# Shaping a minibinder against a DNA polymerase V subunit

The target is the autoproteolytic subunit of translesion error-prone DNA polymerase V from Bacteroidota, possibly a single domain of it: MEEALKRRVLDIALPFVNTSIPAGFPTPALDYQEEEIDLSRILQPNPNSSFIIKVKGDSMTDANIPDGCMAVVDRSIRPGTGDIIVAALNGEYTVKRLVKAGRSWVLHPENAFYKPIVITEDCDFQVWGVVTAVIVDMRK

The starting binder has 64 residues: MELLEELYSKKKGMYAIAFKEKGKDEKNSVVYFLLELANGRRFLFQIPLRMYPEALEAFREFFR

Structure prediction before any mutation:
Amino acid sequence: MEEALKRRVLDIALPFVNTSIPAGFPTPALDYQEEEIDLSRILQPNPNSSFIIKVKGDSMTDANIPDGCMAVVDRSIRPGTGDIIVAALNGEYTVKRLVKAGRSWVLHPENAFYKPIVITEDCDFQVWGVVTAVIVDMRK
Amino acid sequence: MELLEELYSKKKGMYAIAFKEKGKDEKNSVVYFLLELANGRRFLFQIPLRMYPEALEAFREFFR
């Protein structure tokens, strides 16, 4: 490994970018731009269908998805059981594991303090996409 | 842990490794990329295993 150089400053920007989302989706706002890294190129193997959100809340911490991390979401991927998805549920977005349980779909939190949510006909539920990457800034 | 790939860019002064946990169910397996930039900032990426080929290609492009 040449130099083992891990200390070079690069002119890479890390925008916490408001994503272009189909009509009806809320767009997450990014709150910091102190450092810009062009992570969008790493995170979006399907850039025409992918967007980035900031995860809020602690319902997914057992899957190593902490509050404040970034998630790359691809709306072109058909969600399946075991996938982590971003969805609108009753007017609020949520990040959960999608699980098929018998004939029902369930939004499964990855934190025992939260209860699973069974998707019924009464739910205002729309999948925005499948999480294809999670990014944690490892504080020093 | 099982090391999958190692990436280095002399030009950009950055380094990454890709690894996964051993013994995990393949359906629920994830791959991690640990990226360290030249300024010492580190980022941990978590990527579903089924998406690892695309992610690796994207990292290789980023390191080019």
């Amino acid at each position: 490994m040449e130099e083992a150089l891990k200390r070079r400053v690069l002119d890479i920007a890390l925008p916490f970018v408001n994503t272009s989302i189909p009509a009806g989706f809320p767009t997450p706002a990014l709150d910091y731009q102190e450092e810009e890294i062009d992570l969008s190129r790493i995170l979006q193997p399907n850039p025409n269908s992918s967007f980035i959100i900031k995860v809020k809340g602690d319902s997914m911490t057992d899957a190593n998805i902490p509050d404040g991390c970034m998630a790359v979401v691809d709306r072109s991927i058909r969600p399946g059981t075991g996938d982590i998805i971003v969805a609108a549920l009753n007017g609020e977005y949520t990040v959960k594991r999608l699980v098929k349980a018998g004939r029902s779909w369930v939004l499964h939190p990855e934190n025992a303090f939260y209860k699973p949510i069974v998707i019924t006909e009464d739910c205002d539920f729309q999948v925005w996409g499948v999480v294809t990457a999670v990014i944690v800034d490892m504080r020093k | 842990m099982e090391l999958l790939e190692e990436l280095y860019s002399k030009k950009k002064g950055m380094y990454a490794i890709a690894f996964k946990e051993k013994g995990k169910d393949e359906k629920n397996s994830v791959v991690y990329f640990l990226l360290e930039l030249a300024n010492g900032r580190r980022f941990l990426f978590q990527i579903p295993l089924r998406m690892y080929p695309e992610a690796l290609e994207a990292f290789r492009e980023f390191f080019r």

The binder's fourth strand pairs with the backbone of target Val134, Val136 and Met138. Beside this seam, the strand and the binder's helix cover a hydrophobic patch formed by target Leu39, Ile42 and Leu43, with polar contacts around the edges.

All structures and binding effects here are predicted by computation, and none is measured. Residues belong to the binder unless marked as the target's. Each mutant is compared with the working design, the best so far.

## 1. Positions 46 and 58

Gln46, on the pairing strand, hydrogen-bonds to the backbone of target Ala63 and Asn64, while helical Ala58 touches target Ile42. Do p.Gln46Thr and p.Ala58Lys weaken binding?

Yes, they are predicted to. No reliable binding mode emerges. Threonine may be too short to reach that target loop, though neither replacement is tested alone.

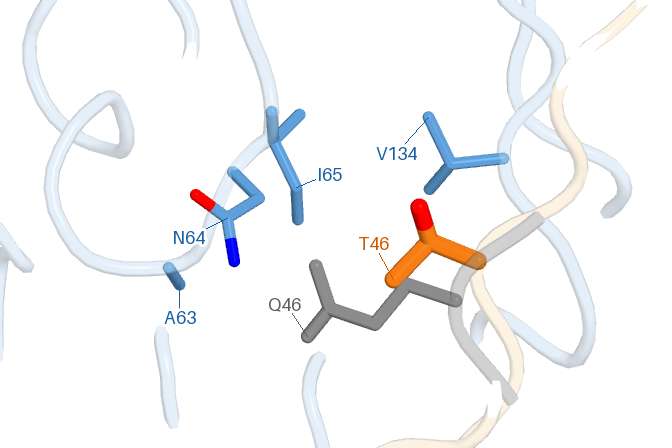
The replacement p.Gln46Thr is shown near target Ala63, Asn64 and Val134, with the old side chain gray, the new one orange and target residues blue. Throughout, dashed lines are the polar contacts of just the one model drawn; the text goes by what most predictions agree on, which may be fewer bonds.

## 2. Positions 36, 38 and 59

Helical Phe59 rests against target Ile42, whereas Glu36 and Ala38 have no lasting contacts. How would you characterise binding with p.Glu36Gln, p.Ala38Pro and p.Phe59Ile?

Predicted binding is severely impaired, and the binder's placement is uncertain. Proline may distort the loop before the pairing strand, or the aromatic ring may be missed.

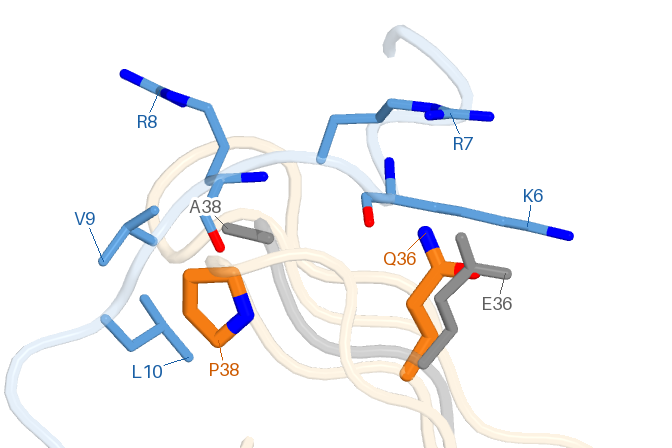
Overlaid on the earlier pose, p.Ala38Pro and p.Glu36Gln appear with target Lys6 through Leu10.

## 3. Positions 41, 50 and 54

Arg41 forms salt bridges with target Glu35 and Asp137, Arg50 pairs with target Asp83, and Glu54 touches target Pro45. What do p.Arg41Tyr, p.Arg50Lys and p.Glu54Ile do to complex formation?

It is predicted to be strongly disfavoured, with no dependable pose. Lost charge pairing at position 41 is one plausible cause.

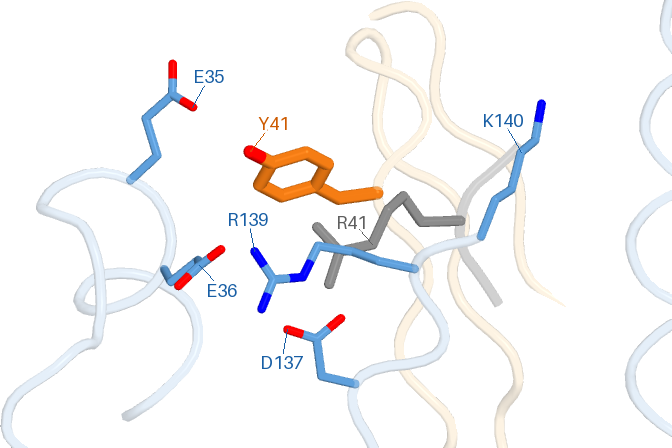
Here p.Arg41Tyr is drawn with target Glu35 and Asp137.

## 4. Positions 12, 34 and 62

Lys12 has no steady partner, Leu34 grazes target Met138, and helical Phe62 leans on target Ile42. Do p.Lys12Ala, p.Leu34Lys and p.Phe62Val weaken binding?

Yes, in the model they do. The binder shifts, and Val62 meets target Ile37 and Ile42, but Phe43 leaves target Ile135 and Ala58 leaves target Ile42. These mixed changes single out no culprit.

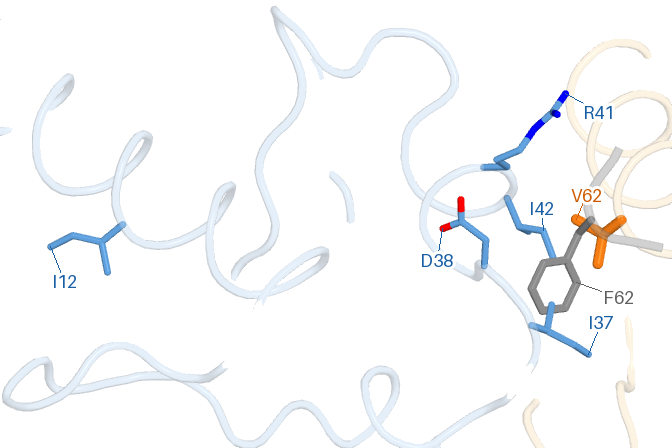
Target Ile37 and Ile42 are shown with p.Phe62Val.

## 5. Positions 14 and 46

Met14, on the second strand, lacks stable contacts, while Gln46 bonds to target Ala63, Asn64 and Val134. How does binding fare with p.Met14Leu and p.Gln46Thr?

Predicted binding is impaired, and the pose is unresolved. A second setback involving threonine suggests that glutamine's reach matters.

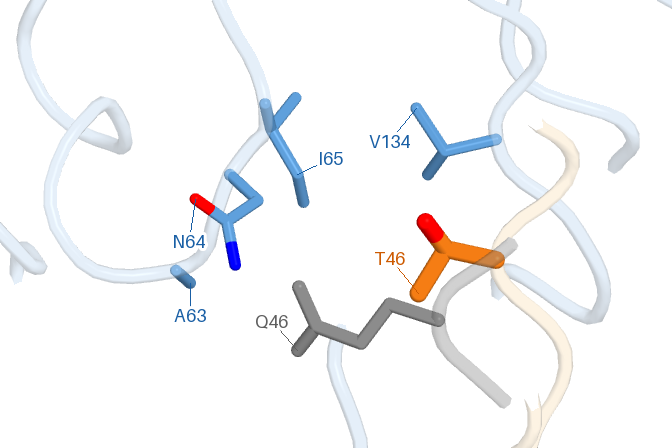
Target Ala63, Asn64 and Val134 accompany p.Gln46Thr.

## 6. Positions 36 and 43

Glu36 has no regular partner, but Phe43, on the pairing strand, lies against target Ile135 and Asp137. What would you predict for p.Glu36Gln with p.Phe43Gly?

Complex formation is predicted to be heavily disfavoured, with no convincing arrangement. Glycine removes the ring and probably loosens the strand.

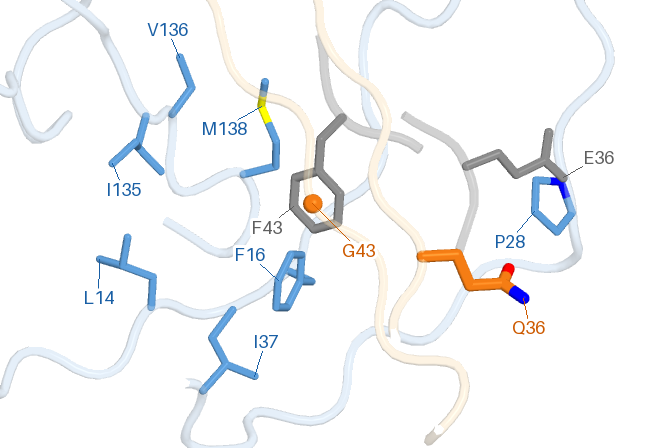
The replacements p.Phe43Gly and p.Glu36Gln appear with target Ile37, Ile135 and Val136.

## 7. Positions 41, 43 and 48

Along that strand, Arg41 and Phe43 both contact target Asp137, and Pro48 meets target Thr132. Do p.Arg41Lys, p.Phe43His and p.Pro48Gln weaken binding?

Yes, predicted binding falls sharply, and the binder cannot be placed reliably. Positive charge survives, so altered shape or reduced hydrophobicity may be responsible.

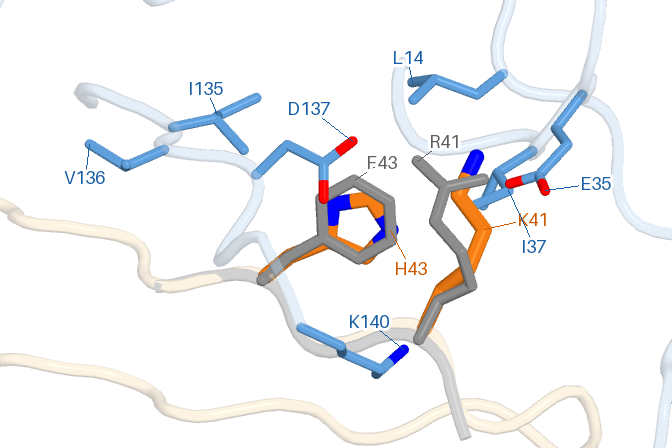
Laid onto the earlier pose, p.Phe43His and p.Arg41Lys appear with target Glu35, Ile135 and Asp137.

## 8. Positions 39, 45 and 62

Loop residue Asn39 brushes target Glu35. Phe45 sits among target Leu39, Leu43 and Ile135, and Phe62 touches target Ile42. How would you describe binding with p.Asn39Glu, p.Phe45Trp and p.Phe62Trp?

Modelled binding is greatly impaired, without a trustworthy pose. The tryptophans may overcrowd the hydrophobic patch.

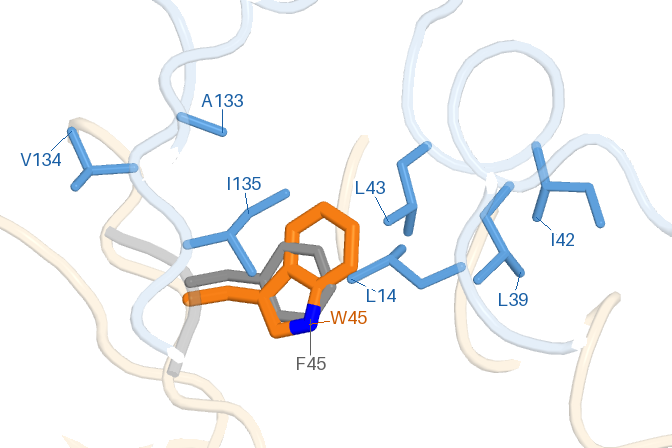
Here p.Phe45Trp is drawn with target Leu39, Leu43 and Ile135.

## 9. Positions 10, 12 and 14

Loop residues Lys10 and Lys12, like Met14, make no persistent target contact. How do p.Lys10Glu, p.Lys12Met and p.Met14Asp affect complex formation?

They are predicted to leave it about the same, and are not kept. The pose differs, yet among the new residues only Glu10 grazes the target, at its Asp11, which may explain the indifference.

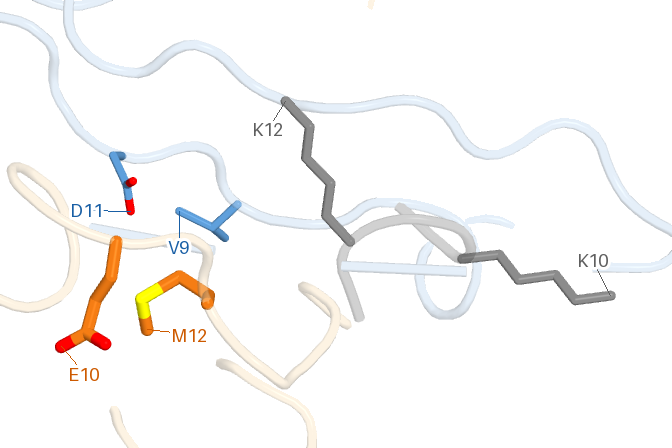
With the old binder laid onto the new pose, p.Lys12Met and p.Lys10Glu appear with target Val9 and Asp11.

## 10. Positions 47 and 50

Strand residue Ile47 skims target Thr132 and Ala133, and helical Arg50 pairs with target Asp83. Do p.Ile47Asn and p.Arg50Tyr weaken binding?

Yes, greatly, according to the prediction, which yields no clear pose. Tyrosine cannot form the salt bridge, and asparagine may suit the strand poorly.

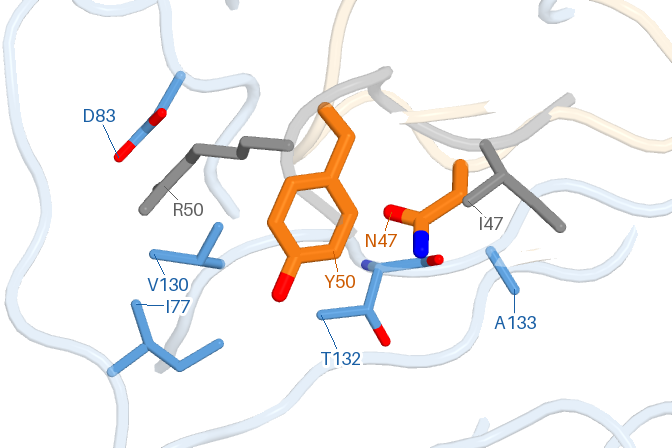
Target Asp83, Thr132 and Ala133 are shown with p.Ile47Asn and p.Arg50Tyr.

## 11. Positions 6, 34 and 50

Glu6 has no stable partner, Leu34 lightly touches target Met138, and Arg50 bridges to target Asp83. What becomes of binding with p.Glu6Met, p.Leu34Trp and p.Arg50Gln?

It is predicted to be badly impaired, leaving the contacts uncertain. Lost charge or added bulk on the third strand could contribute.

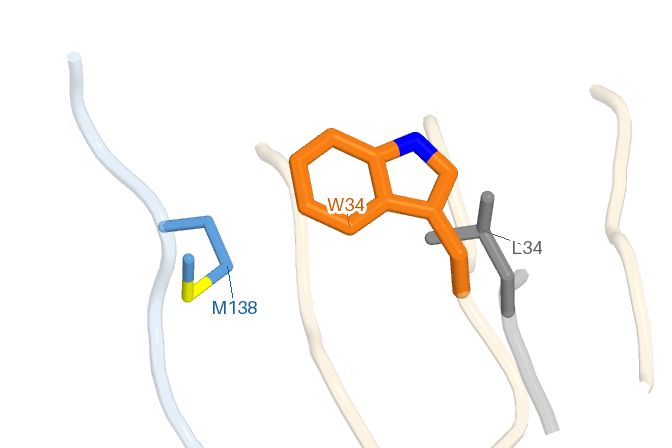
The replacement p.Leu34Trp appears with target Met138.

## 12. Positions 45, 58 and 62

Phe45 contacts target Leu39, Leu43 and Ile135, while Ala58 and Phe62 share target Ile42. What do p.Phe45Ile, p.Ala58Lys and p.Phe62Ala do to complex formation?

It is predicted to be strongly favoured, and this mutant becomes the working design. Ile45 retains target Leu39 and Leu43, Lys58 lies against target Ile42, and Ala62 touches target Ile37 and Ile42. As the binder shifts, Met14 gains target Ile37, Leu34 target Met138, and Phe59 target Leu39. Removing the rings may let the surfaces settle together, although the credit belongs to the whole set.

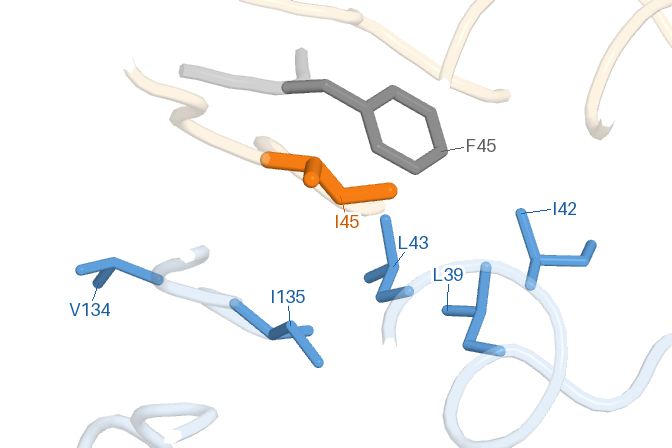
Here p.Phe45Ile is drawn with target Leu39, Leu43 and Ile135.

## 13. Positions 10, 41 and 59

Lys10 lacks a steady contact, Arg41 pairs with target Asp137, and Phe59 now spans target Leu39, Ile42 and Leu43. Do p.Lys10Arg, p.Arg41Gln and p.Phe59Leu weaken binding?

Yes, the predicted loss is large. Gln41 only brushes target Asp137, and Leu59 scarcely reaches target Ile42. Both the salt bridge and the ring's coverage are probably missed.

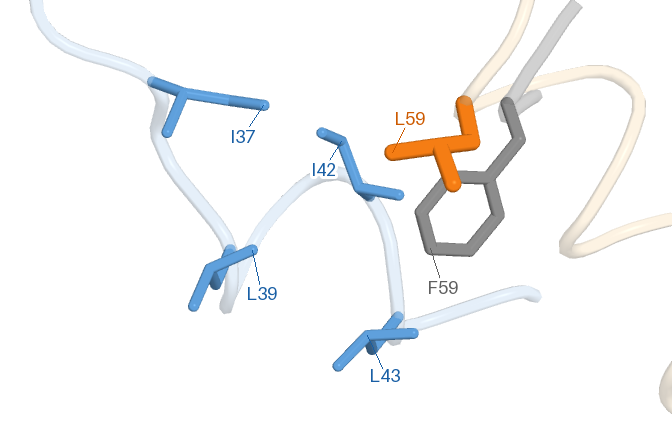
Target Leu39, Ile42 and Leu43 accompany p.Phe59Leu.

## 14. Positions 51 and 55

In the helix, Met51 rests on target Thr132, while Ala55 has no lasting contact. How would you characterise binding with p.Met51Arg and p.Ala55Val?

Predicted binding improves, and both replacements are kept. Arg51 hydrogen-bonds to the backbone of target Leu43 and Thr132 and lies against target Pro45, while Val55 grazes target Ile42 and Leu43. Arginine's long reach to backbone oxygens may help offset the loss of Arg50's salt bridge in the shifted pose.

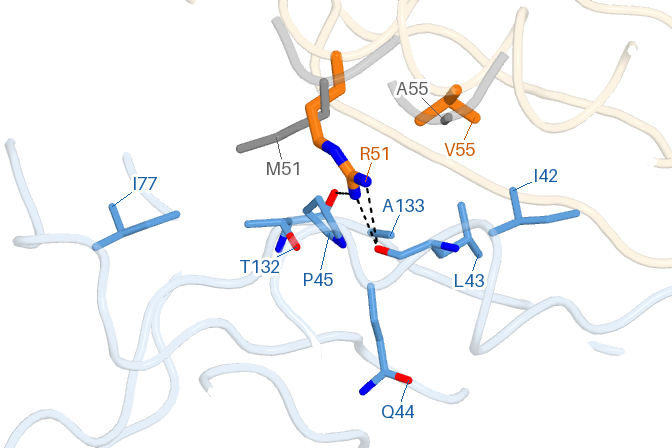
The replacements p.Met51Arg and p.Ala55Val appear with target Ile42, Leu43, Pro45 and Thr132.

## 15. Positions 3, 8 and 45

Leu3 and Tyr8, on the first strand, have no regular partners, while Ile45 contacts target Leu39 and Leu43. What would you predict for p.Leu3Phe, p.Tyr8Trp and p.Ile45Ala?

Complex formation is predicted to be strongly disfavoured. Trp8 reaches target Glu2, but Ala45 loses target Leu39. Alanine is probably too small to fill the patch.

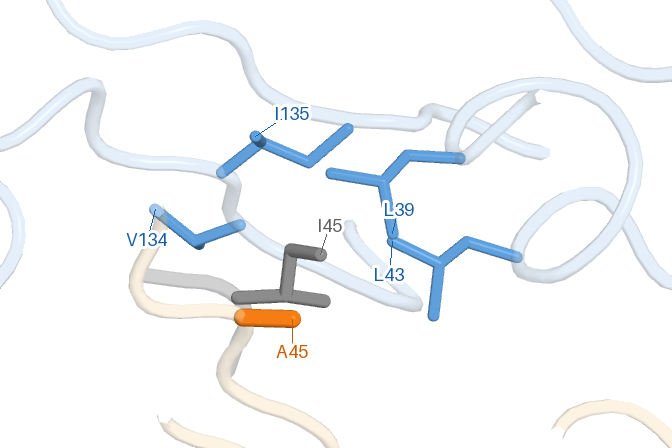
Target Leu39 and Leu43 are shown with p.Ile45Ala.

## 16. Positions 32 and 41

Tyr32, on the third strand, hydrogen-bonds to target Asn64. Arg41 pairs with target Asp137 but lies near the like charge of target Arg139. Do p.Tyr32Leu and p.Arg41Glu weaken binding?

Yes, they are expected to. Leu32 hardly meets target Asn64, and Glu41 holds no contact. New hydrogen bonds from Lys27 and Asn28 apparently fail to compensate.

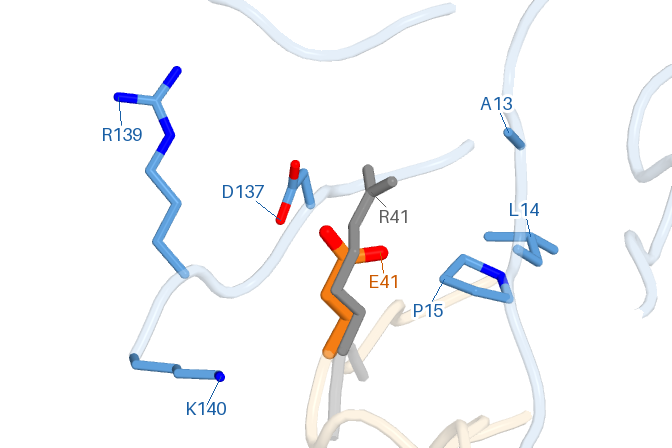
Here p.Arg41Glu is drawn with target Asp137 and Arg139.

## 17. Positions 17, 21 and 27

Strand residue Ile17 and loop residue Lys27 lack steady contacts, and loop residue Glu21 skims target Asn64. How does binding fare with p.Ile17Met, p.Glu21Pro and p.Lys27Pro?

Computed binding improves, and all three join the working design. None holds the target directly, but Asn28 gains hydrogen bonds to target Thr81 and Asp83, and Arg42 settles against target Met138. The prolines may stiffen the loop in a useful shape, though contacts alone cannot establish this.

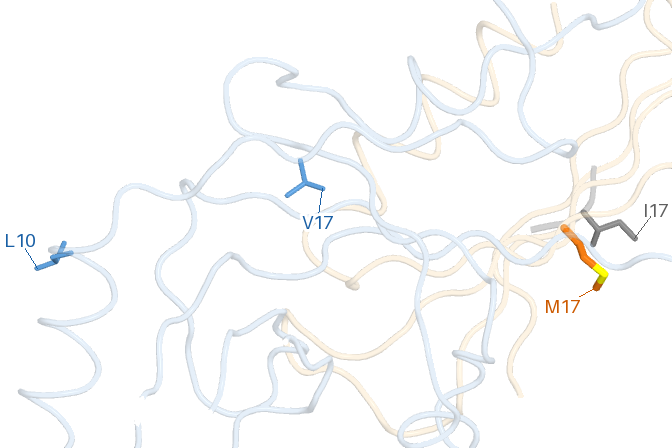
The replacement p.Ile17Met appears with target Leu10 and Val17.

## 18. Positions 28, 35 and 58

Asn28 bonds to target Thr81 and Asp83, strand residue Leu35 covers target Ile37 and Leu39, and Lys58 touches target Ile42. How do p.Asn28Gln, p.Leu35Glu and p.Lys58Glu affect complex formation?

It is predicted to be heavily disfavoured. Glu58 gains a salt bridge with target Arg41, but Gln28 and Glu35 disengage, and hydrogen bonds to target Asn64 disappear. Placing a charge at hydrophobic position 35 is probably costly.

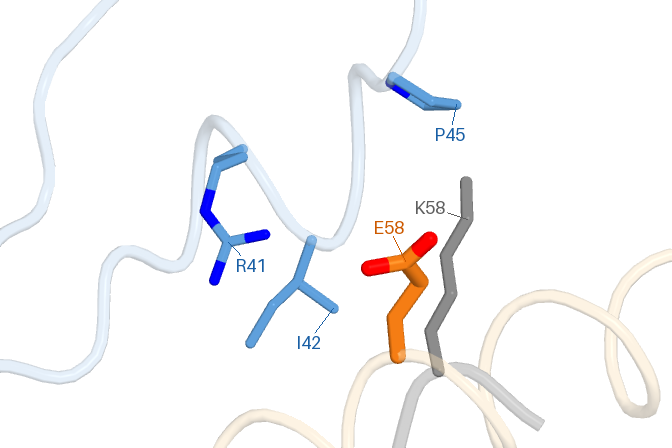
Target Arg41, Ile42 and Pro45 accompany p.Lys58Glu.

## 19. Positions 46 and 50

Gln46 bonds to target Ala63, Asn64 and Val134, and Arg50 again pairs with target Asp83 in the working design. Do p.Gln46Thr and p.Arg50Tyr weaken binding?

Yes, predicted binding declines. Thr46 keeps only the backbone pairing with target Val134, and Tyr50 merely brushes target Ile77 and Thr132. The missing polar side-chain contacts are the likely cause.

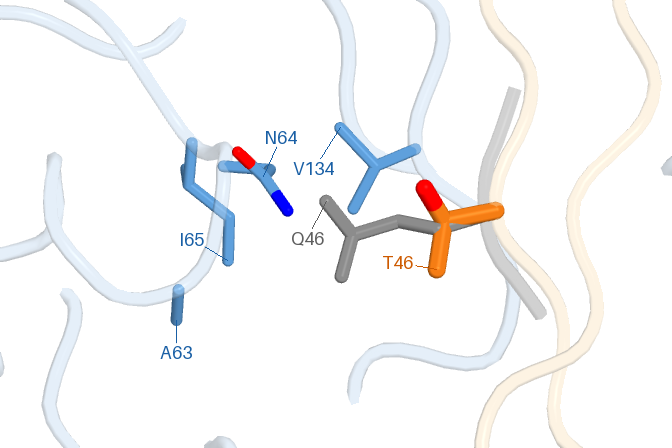
Here p.Gln46Thr is drawn with target Ala63, Asn64 and Val134.

## What this target asks of a binder

The best design overall is mutant 17: MELLEELYSKKKGMYAMAFKPKGKDEPNSVVYFLLELANGRRFLIQIPLRRYPEVLEKFREAFR

It carries p.Ile17Met, p.Glu21Pro, p.Lys27Pro, p.Phe45Ile, p.Met51Arg, p.Ala55Val, p.Ala58Lys and p.Phe62Ala. Its interface is confidently modelled, and its predicted binding is far better than the starting binder's.

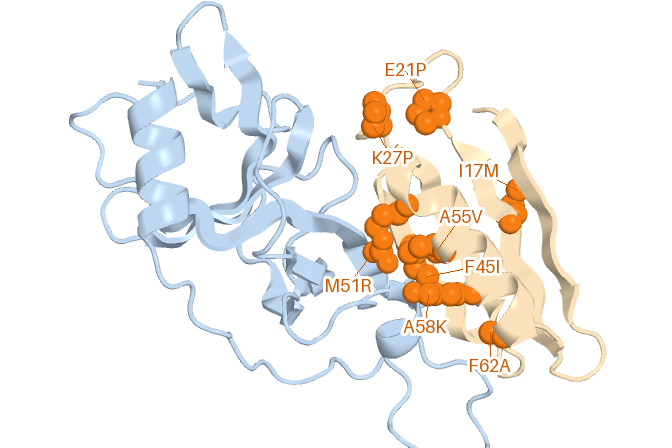
The whole final complex shows the target in pale blue, the binder in pale orange and side chains that differ from the start as orange spheres.

The predictions favour a strand whose positions 42, 44 and 46 pair with the backbone of target Met138, Val136 and Val134. Over target Ile37, Leu39, Ile42 and Leu43, they favour hydrophobic side chains of matched size: leucine at 35, isoleucine at 45, a ring at 59 and little bulk at 62, with Phe43 alongside.

Around that patch, they favour polar groups that reach their partners. Gln46 and Tyr32 engage target Asn64, Arg41 meets target Asp137, Asn28 and Arg50 meet target Asp83, and Arg51 reaches the backbone of target Leu43 and Thr132.

They argue against tryptophan or alanine at 45, glycine or histidine at 43, charge at 35, threonine at 46, smaller side chains at 59, and giving up arginine at 41 or 50. Because every mutant combines replacements, each of these preferences remains an inference.